Designing a minibinder against a DUF503 domain-containing protein

Target, a DUF503 domain-containing protein: MNIGVLQFSLRLPESHSLKEKRMVVKSLVAQLHNRFNVSAAEVEDQDLWQSAVIGVACVSNDKQHTNEVLNKALAFATTFDLELVESNIEIIDY

Starting binder: MSSEERALGILIKIFADVDEELAEEAYELYKKGRLREVKEIIIKLARKFAEEREEERRRRRRRRR

Structure prediction before any mutation:
Amino acid sequence: MNIGVLQFSLRLPESHSLKEKRMVVKSLVAQLHNRFNVSAAEVEDQDLWQSAVIGVACVSNDKQHTNEVLNKALAFATTFDLELVESNIEIIDY
Amino acid sequence: MSSEERALGILIKIFADVDEELAEEAYELYKKGRLREVKEIIIKLARKFAEEREEERRRRRRRRR
Repeated sequence: MNIGVLQFSLRLPESHSLKEKRMVVKSLVAQLHNRFNVSAAEVEDQDLWQSAVIGVACVSNDKQHTNEVLNKALAFATTFDLELVESNIEIIDY
Repeated sequence: MSSEERALGILIKIFADVDEELAEEAYELYKKGRLREVKEIIIKLARKFAEEREEERRRRRRRRR
């Protein structure tokens, strides 16, 4: 069993309130969950208006599949009107 | 902090919706630096998540009301 963890940081320059940021983040997280076999959440910067850190987990028996899913999820996230700052993928083998 | 330690902390937050009680237990152990025990709980959460996703796929294929 493999657990892949994608972490990526976003800037939301068009957001001018915590409510606006949370609406965008909720939409992104829900769409990630619906489009991919992943679990996702905002993991840092929850109180910032223009910044979010998103975590995405994928569970499978195939490291290549796990890596493909997480890269597709990241690519999907970049289609949103937001700025990707940095990203990291770690695969944990159990 | 190592990359694995960071990944485990992220996984606790991600999997909280799968089982809040297990996630809280993992978080308490994480704060104490007991990472081996955190890993054991993460494995339980990951299995539970995978089972829930497989159940969702079966329901969608059968098209129940």

All structures and outcomes here are computed predictions, not laboratory measurements.

Mutant 1. The binder's Ser3, in helix 1, hydrogen bonds to target Glu90. Would Ser3 to Arg strengthen the modelled grip on the target? Prediction: No, binding stays roughly where it was. Arginine rests against Glu90 without the hydrogen bond, which suggests that this bond is dispensable. The starting design is kept.

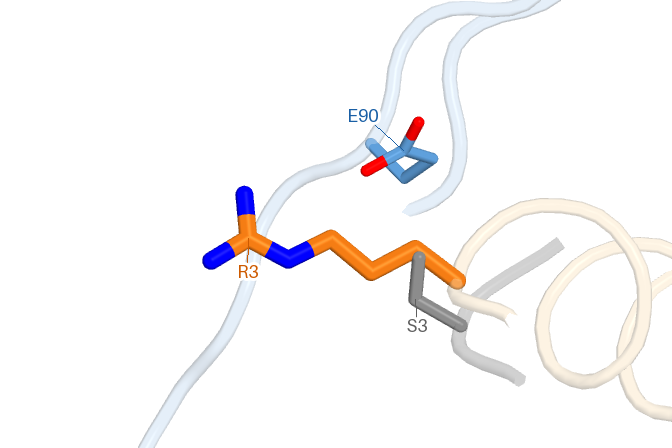
Ser3 to Arg beside target Glu90, with the old side chain gray, the new one orange and the target's residues blue. Throughout, dashed lines are the polar contacts of just the one model drawn; some don't hold up in repeat predictions, and the text doesn't count them.

Mutant 2. The binder's Phe49, in helix 3, lies against target Val38 and Ser39. Does Phe49 to Ile make the predicted association less stable? Prediction: No, stability is about the same. Isoleucine only grazes Ser39, while binder Leu8 gains contact with target Ile92 and binder Arg53 rearranges its hydrogen bonds. Gains and losses may cancel, and Phe49 stays.

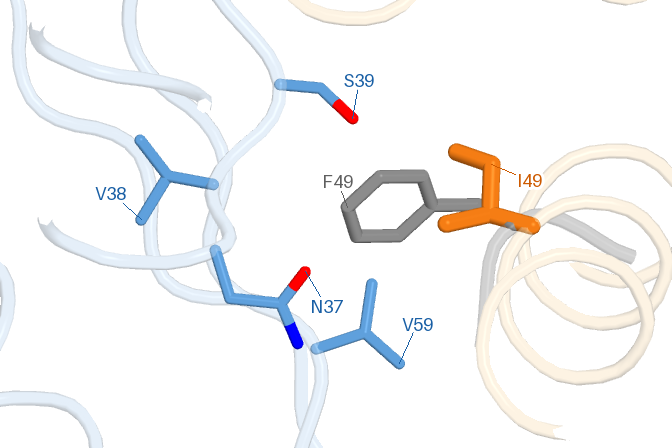
Phe49 to Ile, with target Asn37, Val38, Ser39 and Val59.

Mutant 3. The binder's Ile42, in helix 3, just brushes target Ile3. Is Ile42 to Trp expected to make a better or a worse binder? Prediction: A worse binder. Tryptophan makes no firmer contact. Binder Lys13 gains a salt bridge to target Glu44, but binder Lys39 and Ala46 lose contact with target Tyr94 and Met1, respectively. The bulky ring may disturb how the helix sits, and it is dropped.

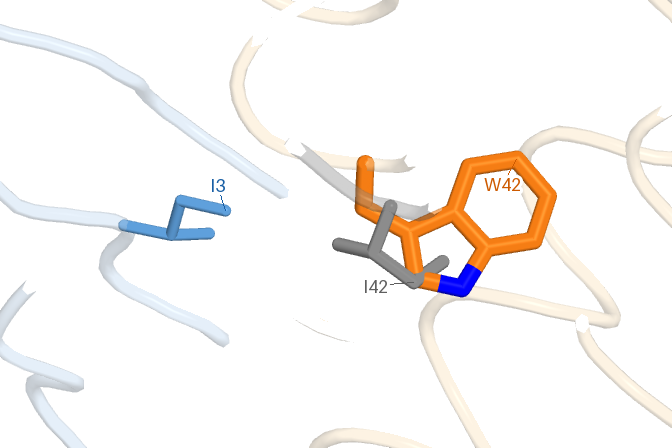
Ile42 to Trp, with target Ile3.

Mutant 4. The binder's Arg53, in helix 3, hydrogen bonds to the target backbone at His33 and Phe36 and to the side chains of His33 and Asn37. Would Arg53 to Gln strengthen the computed grip? Prediction: No, binding is little changed. Glutamine only skims target Asn37 and Val38, and binder Phe49 picks up target Val59. The lost bonds may be worth little because water competes for them. Arg53 stays.

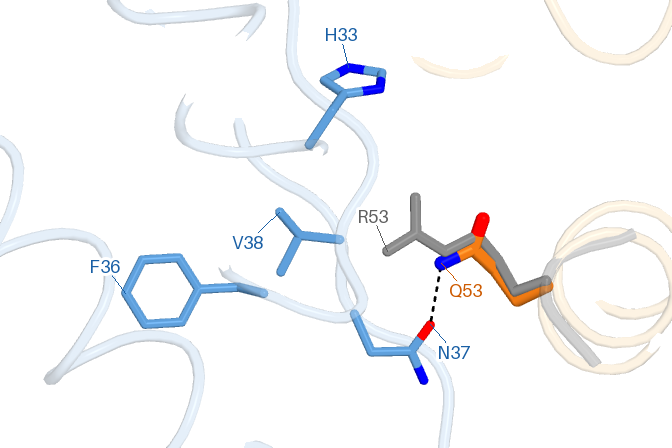
Arg53 to Gln, with target His33, Phe36, Asn37 and Val38.

Mutant 5. The binder's Ile10, in helix 1, sits against Val5 and Gln7 on a target strand. Does Ile10 to Val make the modelled association less stable? Prediction: No, stability is about the same. The smaller valine loses Gln7 but keeps the hydrophobic contact with Val5, which seems to suffice. The starting design remains the best design so far.

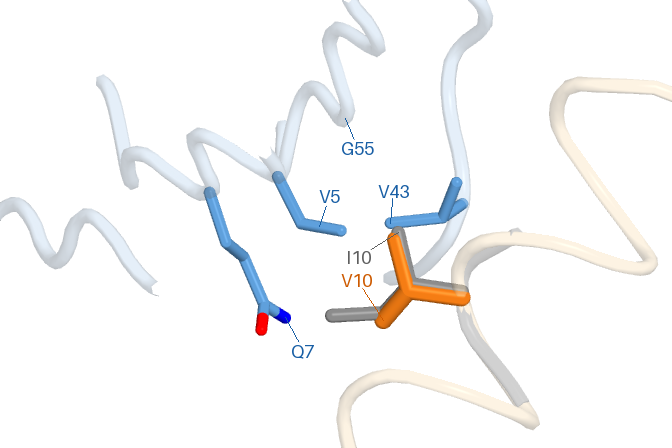
Ile10 to Val, with target Val5, Gln7, Val43 and Gly55.

Mutant 6. The binder's Glu4, in helix 1, makes only glancing contact with target Ile92. Does Glu4 to Arg give a better or a worse predicted binder? Prediction: A better binder. Arginine forms a salt bridge with target Glu90, plausibly replacing repulsion with attraction. Binder Lys39 also trades contact with target Tyr94 for a hydrogen bond to the backbone of target Asp93, and helix 3 loses contacts with target Met1. Arg4 is carried forward.

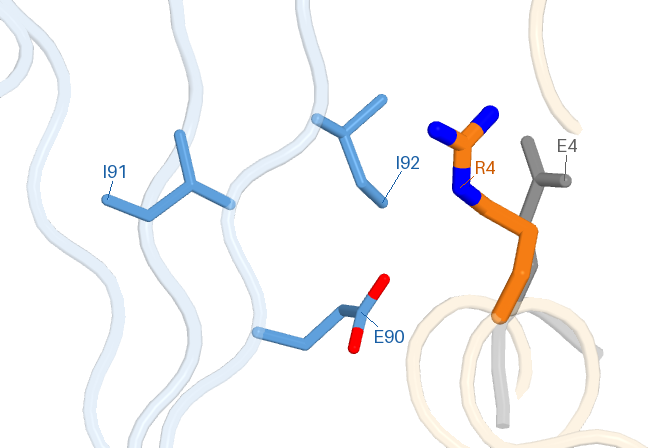
Glu4 to Arg, with target Glu90, Ile91 and Ile92.

Mutant 7. The binder's Lys13, in helix 1, lies along target Val43 and hydrogen bonds to its backbone. Would Lys13 to Gly strengthen the predicted grip? Prediction: No, it weakens the grip relative to the best design so far. Glycine makes no lasting contact with the target. Both the missing side chain and glycine's tendency to loosen helices could contribute. Lys13 stays.

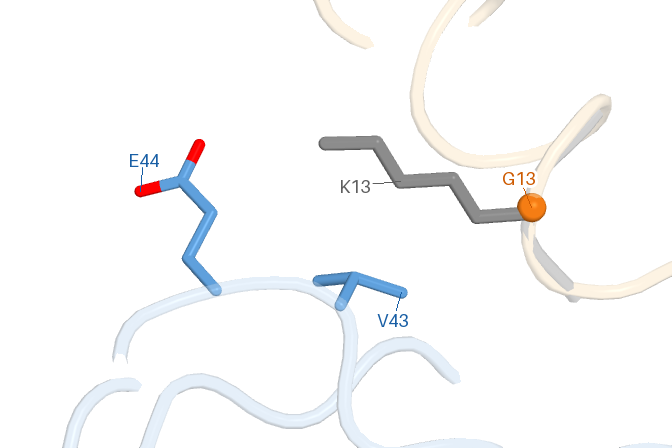
Lys13 to Gly, with target Val43 and Glu44.

Mutant 8. With Arg4 in place, the binder's Arg53 still hydrogen bonds to target His33, Phe36 and Asn37. Does Arg53 to Gln make the computed association less stable in this setting? Prediction: No, stability hardly changes. Glutamine keeps only faint contact with His33 and Asn37, again suggesting that this polar network adds little. The substitution is not kept.

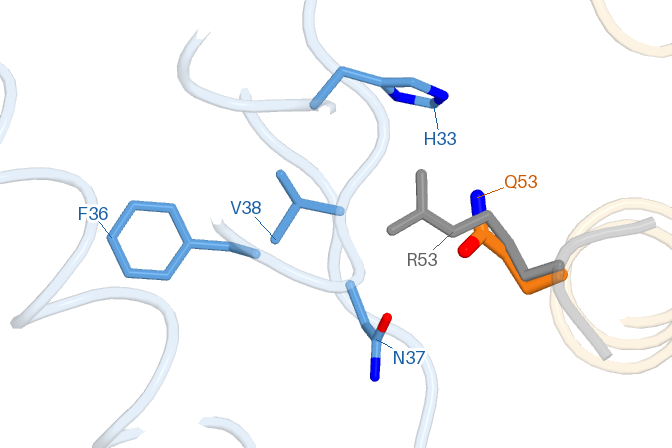
Arg53 to Gln, near target His33, Phe36, Asn37 and Val38.

Mutant 9. The binder's Ala50, in helix 3, has no consistent contact with the target. Should we expect Ala50 to Val to make a better or a worse binder? Prediction: A better binder. Valine reaches Val59 on a target strand. Its extra methyl groups probably fill a gap and bury hydrophobic surface that alanine leaves uncovered. Val50 joins Arg4 in the best design so far.

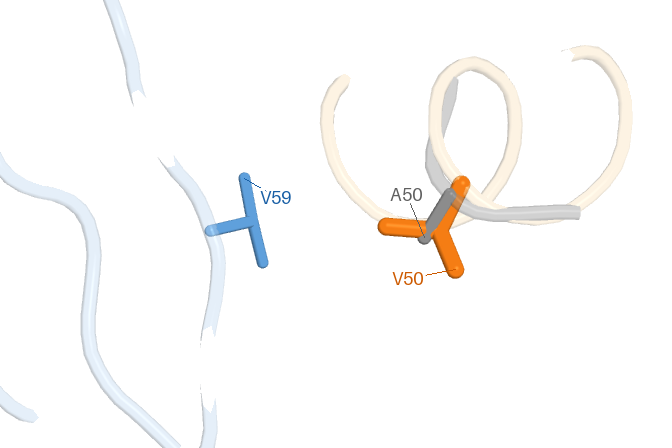
Ala50 to Val, with target Val59.

Mutant 10. In binder helix 1, Leu11 touches target Ile3 and Val5, and Phe15 touches target Ser39 and Ala57. Would Leu11 to Phe together with Phe15 to Ser strengthen the modelled grip? Prediction: No, the pair weakens it. Phe11 meets Ile3 and Ala57 but loses Val5, and Ser15 finds no regular partner. Reduced hydrophobic cover of the target's strands is a likely cause, though neither substitution is tested alone. Both are dropped.

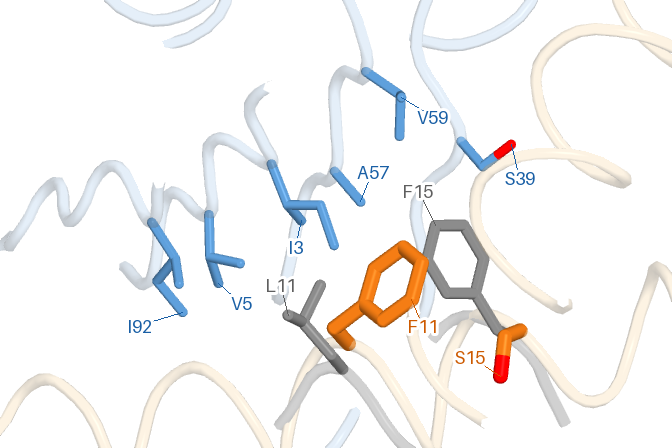
Leu11 to Phe and Phe15 to Ser, with target residues including Ile3, Val5, Ser39 and Ala57.

Mutant 11. The binder's Arg64, in its terminal loop, makes no sustained target contact. Does Arg64 to Asn make the predicted association less stable? Prediction: No, stability is about the same. Asparagine does not engage the target either, presumably because the position lies outside the interface. Arg64 stays.

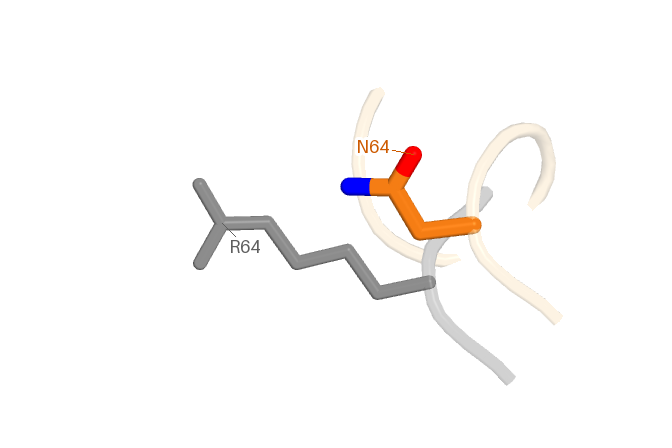
Arg64 to Asn, with no target residue near enough to draw.

Mutant 12. The binder's Ile43, in helix 3, leans on target Tyr94. Does Ile43 to Val give a better or a worse modelled binder? Prediction: A worse binder. Valine keeps Tyr94 and adds target Met1, but binder Leu8 and Lys39 both lose target Ile92. The shorter side chain may let the binder settle differently, at a cost to its neighbours. Ile43 stays.

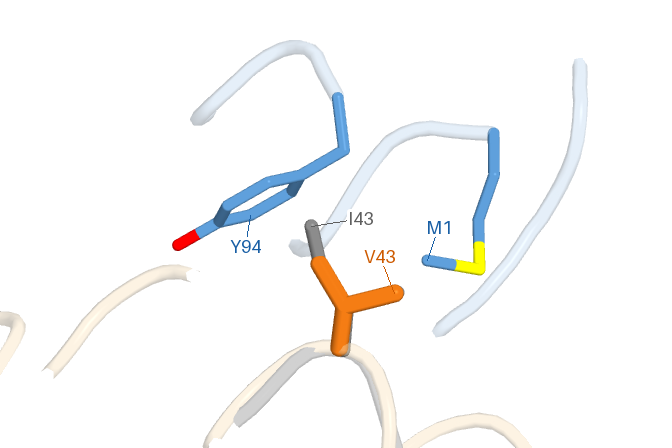
Ile43 to Val, with target Met1 and Tyr94.

Mutant 13. With Arg4 and Val50 present, the binder's Ile42 still only grazes target Ile3. Would Ile42 to Trp now strengthen the computed grip? Prediction: No, it weakens the grip greatly. Tryptophan contacts target Ile3, Val59 and Tyr94, but binder Lys39 loses target Ile92, binder Ala46 loses Ile3, and binder Arg53 loses its bond to target Phe36. The ring probably makes room for itself at the expense of the rest of helix 3. Ile42 stays.

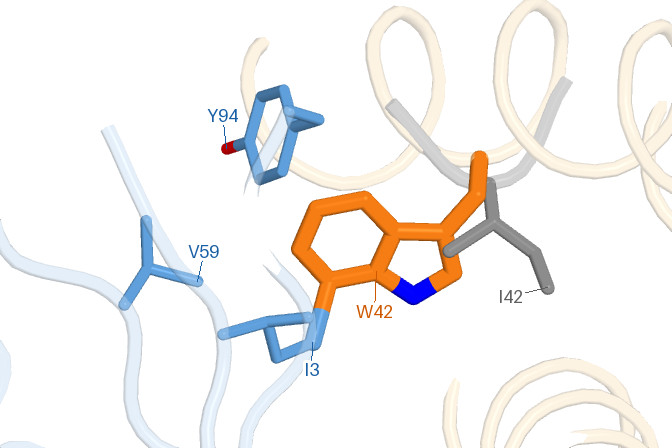
Ile42 to Trp, with target Ile3, Val59 and Tyr94.

Mutant 14. The binder's Ile10 touches target Val5 and Gln7, while its Arg47, in helix 3, scarcely reaches target Tyr94. Do Ile10 to Leu and Arg47 to His together make the modelled association less stable? Prediction: No, association becomes more stable. Leucine keeps both contacts and adds target Val43, and histidine lies against Tyr94 and hydrogen bonds to it. The backbone of binder Ile14 also gains a hydrogen bond to target Ser39. A closer fit at either site could explain the gain, so neither gets sole credit. Both are carried forward.

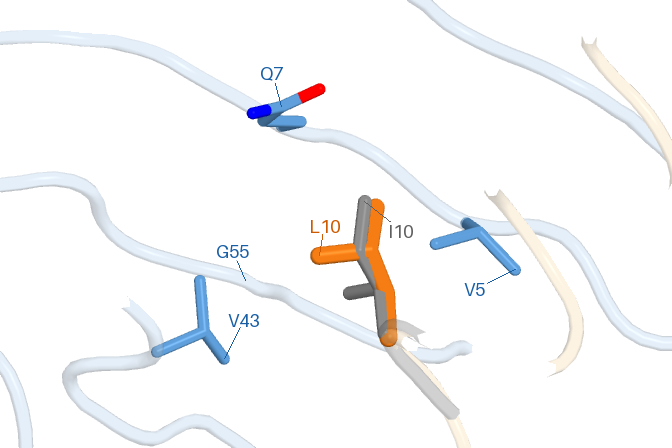
Ile10 to Leu, with target Val5, Gln7, Val43 and Gly55.

Mutant 15. The binder's Ile14, in helix 1, nestles against target Ser39, Gly55, Val56 and Ala57, and its Arg53 now hydrogen bonds to target His33, Phe36 and Val38. Are Ile14 to Leu and Arg53 to His expected to make a better or a worse binder? Prediction: A worse binder. Leucine adds target Ala40 and Ala41, while histidine loses the hydrogen bonds and rests on target Asn37. Since glutamine is tolerated at position 53, leucine's shape may be the problem, but the contacts do not establish this and the pair is not separated. Neither is kept.

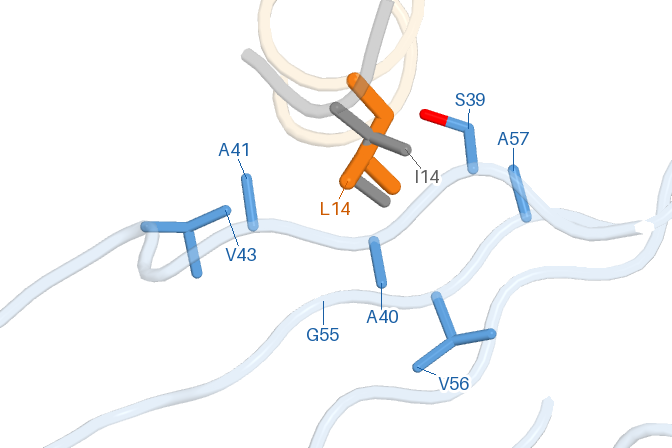
Ile14 to Leu, with target residues including Ser39, Ala40, Ala41, Gly55, Val56 and Ala57.

Mutant 16. In the best design so far, binder Arg4 only brushes target Glu90, Ile92 and Asp93, and binder Leu11 sits on target Ile3 and Val5. Would Arg4 to Lys with Leu11 to Ile strengthen the predicted grip? Prediction: No, the pair weakens it. Lysine remains loosely engaged and isoleucine keeps the same partners, but binder His47 loses target Tyr94 and binder Lys39 loses its bond to target Asp93. Either change of shape might shift helix 3 indirectly. Both are dropped.

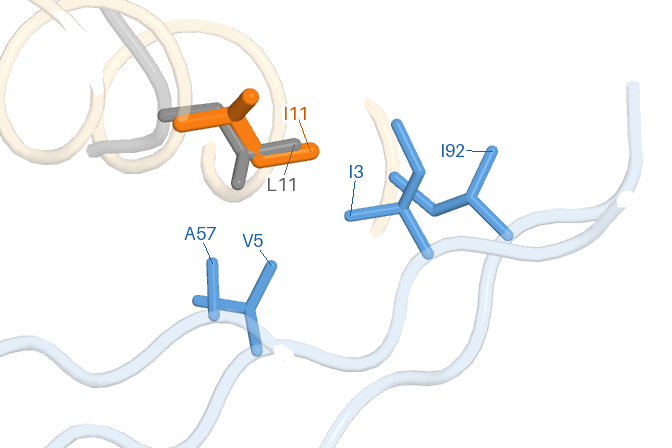
Leu11 to Ile, with target Ile3, Val5, Ala57 and Ile92.

Mutant 17. The binder's Arg6, in helix 1, hydrogen bonds to target Gln7. Does Arg6 to Tyr make the computed association less stable? Prediction: No, stability is about the same. Tyrosine bonds to target Glu44 instead, apparently an even exchange of polar contacts. Arg6 stays.

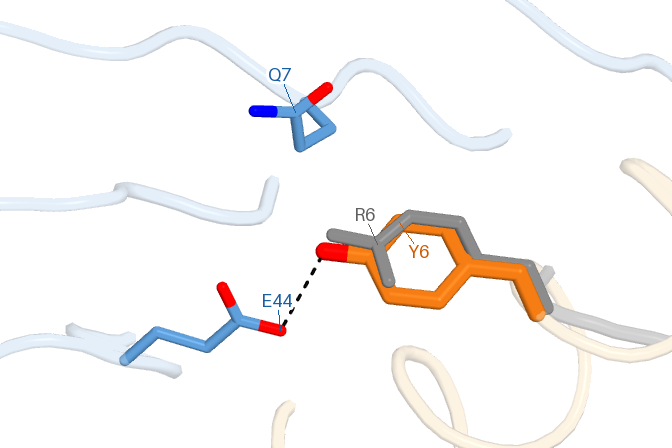
Arg6 to Tyr, with target Gln7 and Glu44.

Mutant 18. The binder's Ile43 now shares target Tyr94 with binder His47. Does Ile43 to Val give a better or a worse predicted binder here? Prediction: A worse binder. Valine again touches target Met1 and Tyr94, and binder Leu8 again loses target Ile92. The hydrogen bonds from His47 to Tyr94 and from binder Lys39 to target Asp93 also go. Isoleucine's extra carbon seems to help position its neighbours, and Ile43 stays.

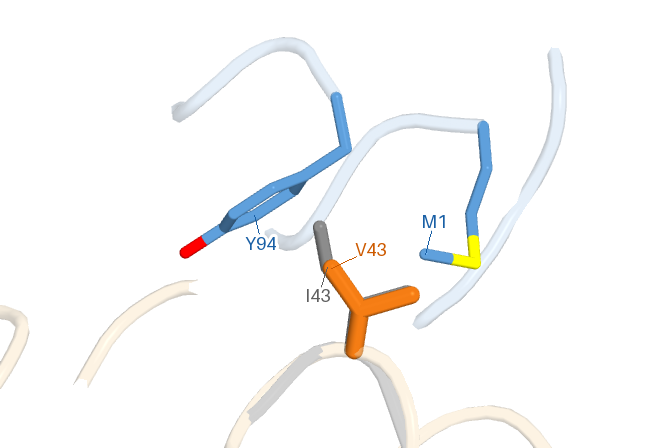
Ile43 to Val, beside target Met1 and Tyr94.

Mutant 19. The binder's Arg65, at the end of its chain, has no persistent target contact. Would Arg65 to Gln strengthen the modelled grip? Prediction: No, binding stays roughly where it was. Glutamine also finds no partner, probably because the tail is too far away. The substitution is not kept.

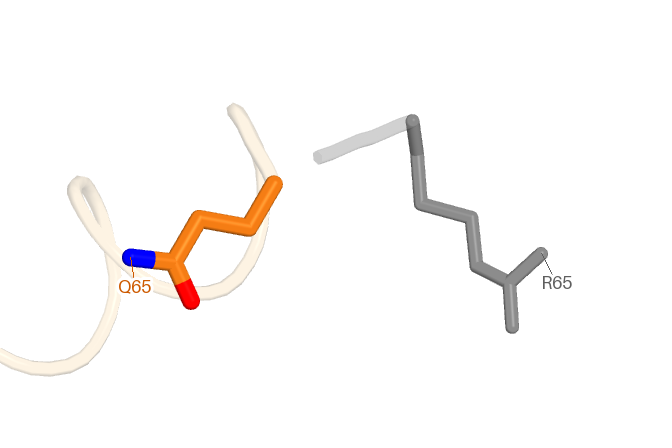
Arg65 to Gln, with the old binder laid onto the new pose and no target residue near enough to draw.

The best design overall is mutant 14, which carries Glu4 to Arg, Ile10 to Leu, Arg47 to His and Ala50 to Val. It is predicted to be a far better binder than the starting design, and its interface is modelled with confidence.

Final binder: MSSRERALGLLIKIFADVDEELAEEAYELYKKGRLREVKEIIIKLAHKFVEEREEERRRRRRRRR

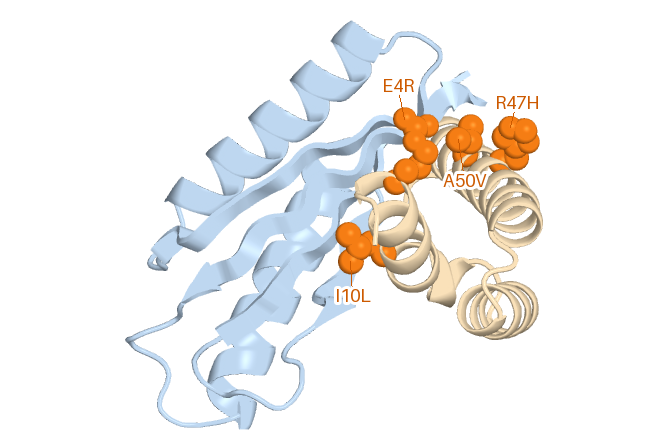
The final complex, with the target pale blue, the binder pale orange and the side chains that differ from the start as orange spheres.

The predictions favor a binder that covers the target's strands with closely fitted hydrophobic side chains. In helix 1, binder Leu10, Leu11, Ile14 and Phe15 cover the patch around target Ile3, Val5, Ser39 and Ala57, although the evidence for these choices comes from paired substitutions. Beside that patch, the predictions prefer lysine to glycine at binder position 13, which reaches target Val43. They also prefer arginine to glutamate at binder position 4, near target Glu90, even though the salt bridge does not persist in the final model.

In helix 3, they favor valine at position 50 against target Val59 and isoleucine at position 43 against target Tyr94. Histidine at position 47 also engages Tyr94 and is favored in combination with Leu10. Binder positions 3, 6, 49, 53, 64 and 65 tolerate the single substitutions tried, as does position 10. The predictions argue against tryptophan at 42, valine at 43 and glycine at 13, and against the pairs Phe11 with Ser15, Leu14 with His53, and Lys4 with Ile11. A side chain that touches more of the target can still lower predicted binding, so judge it together with what its neighbours lose.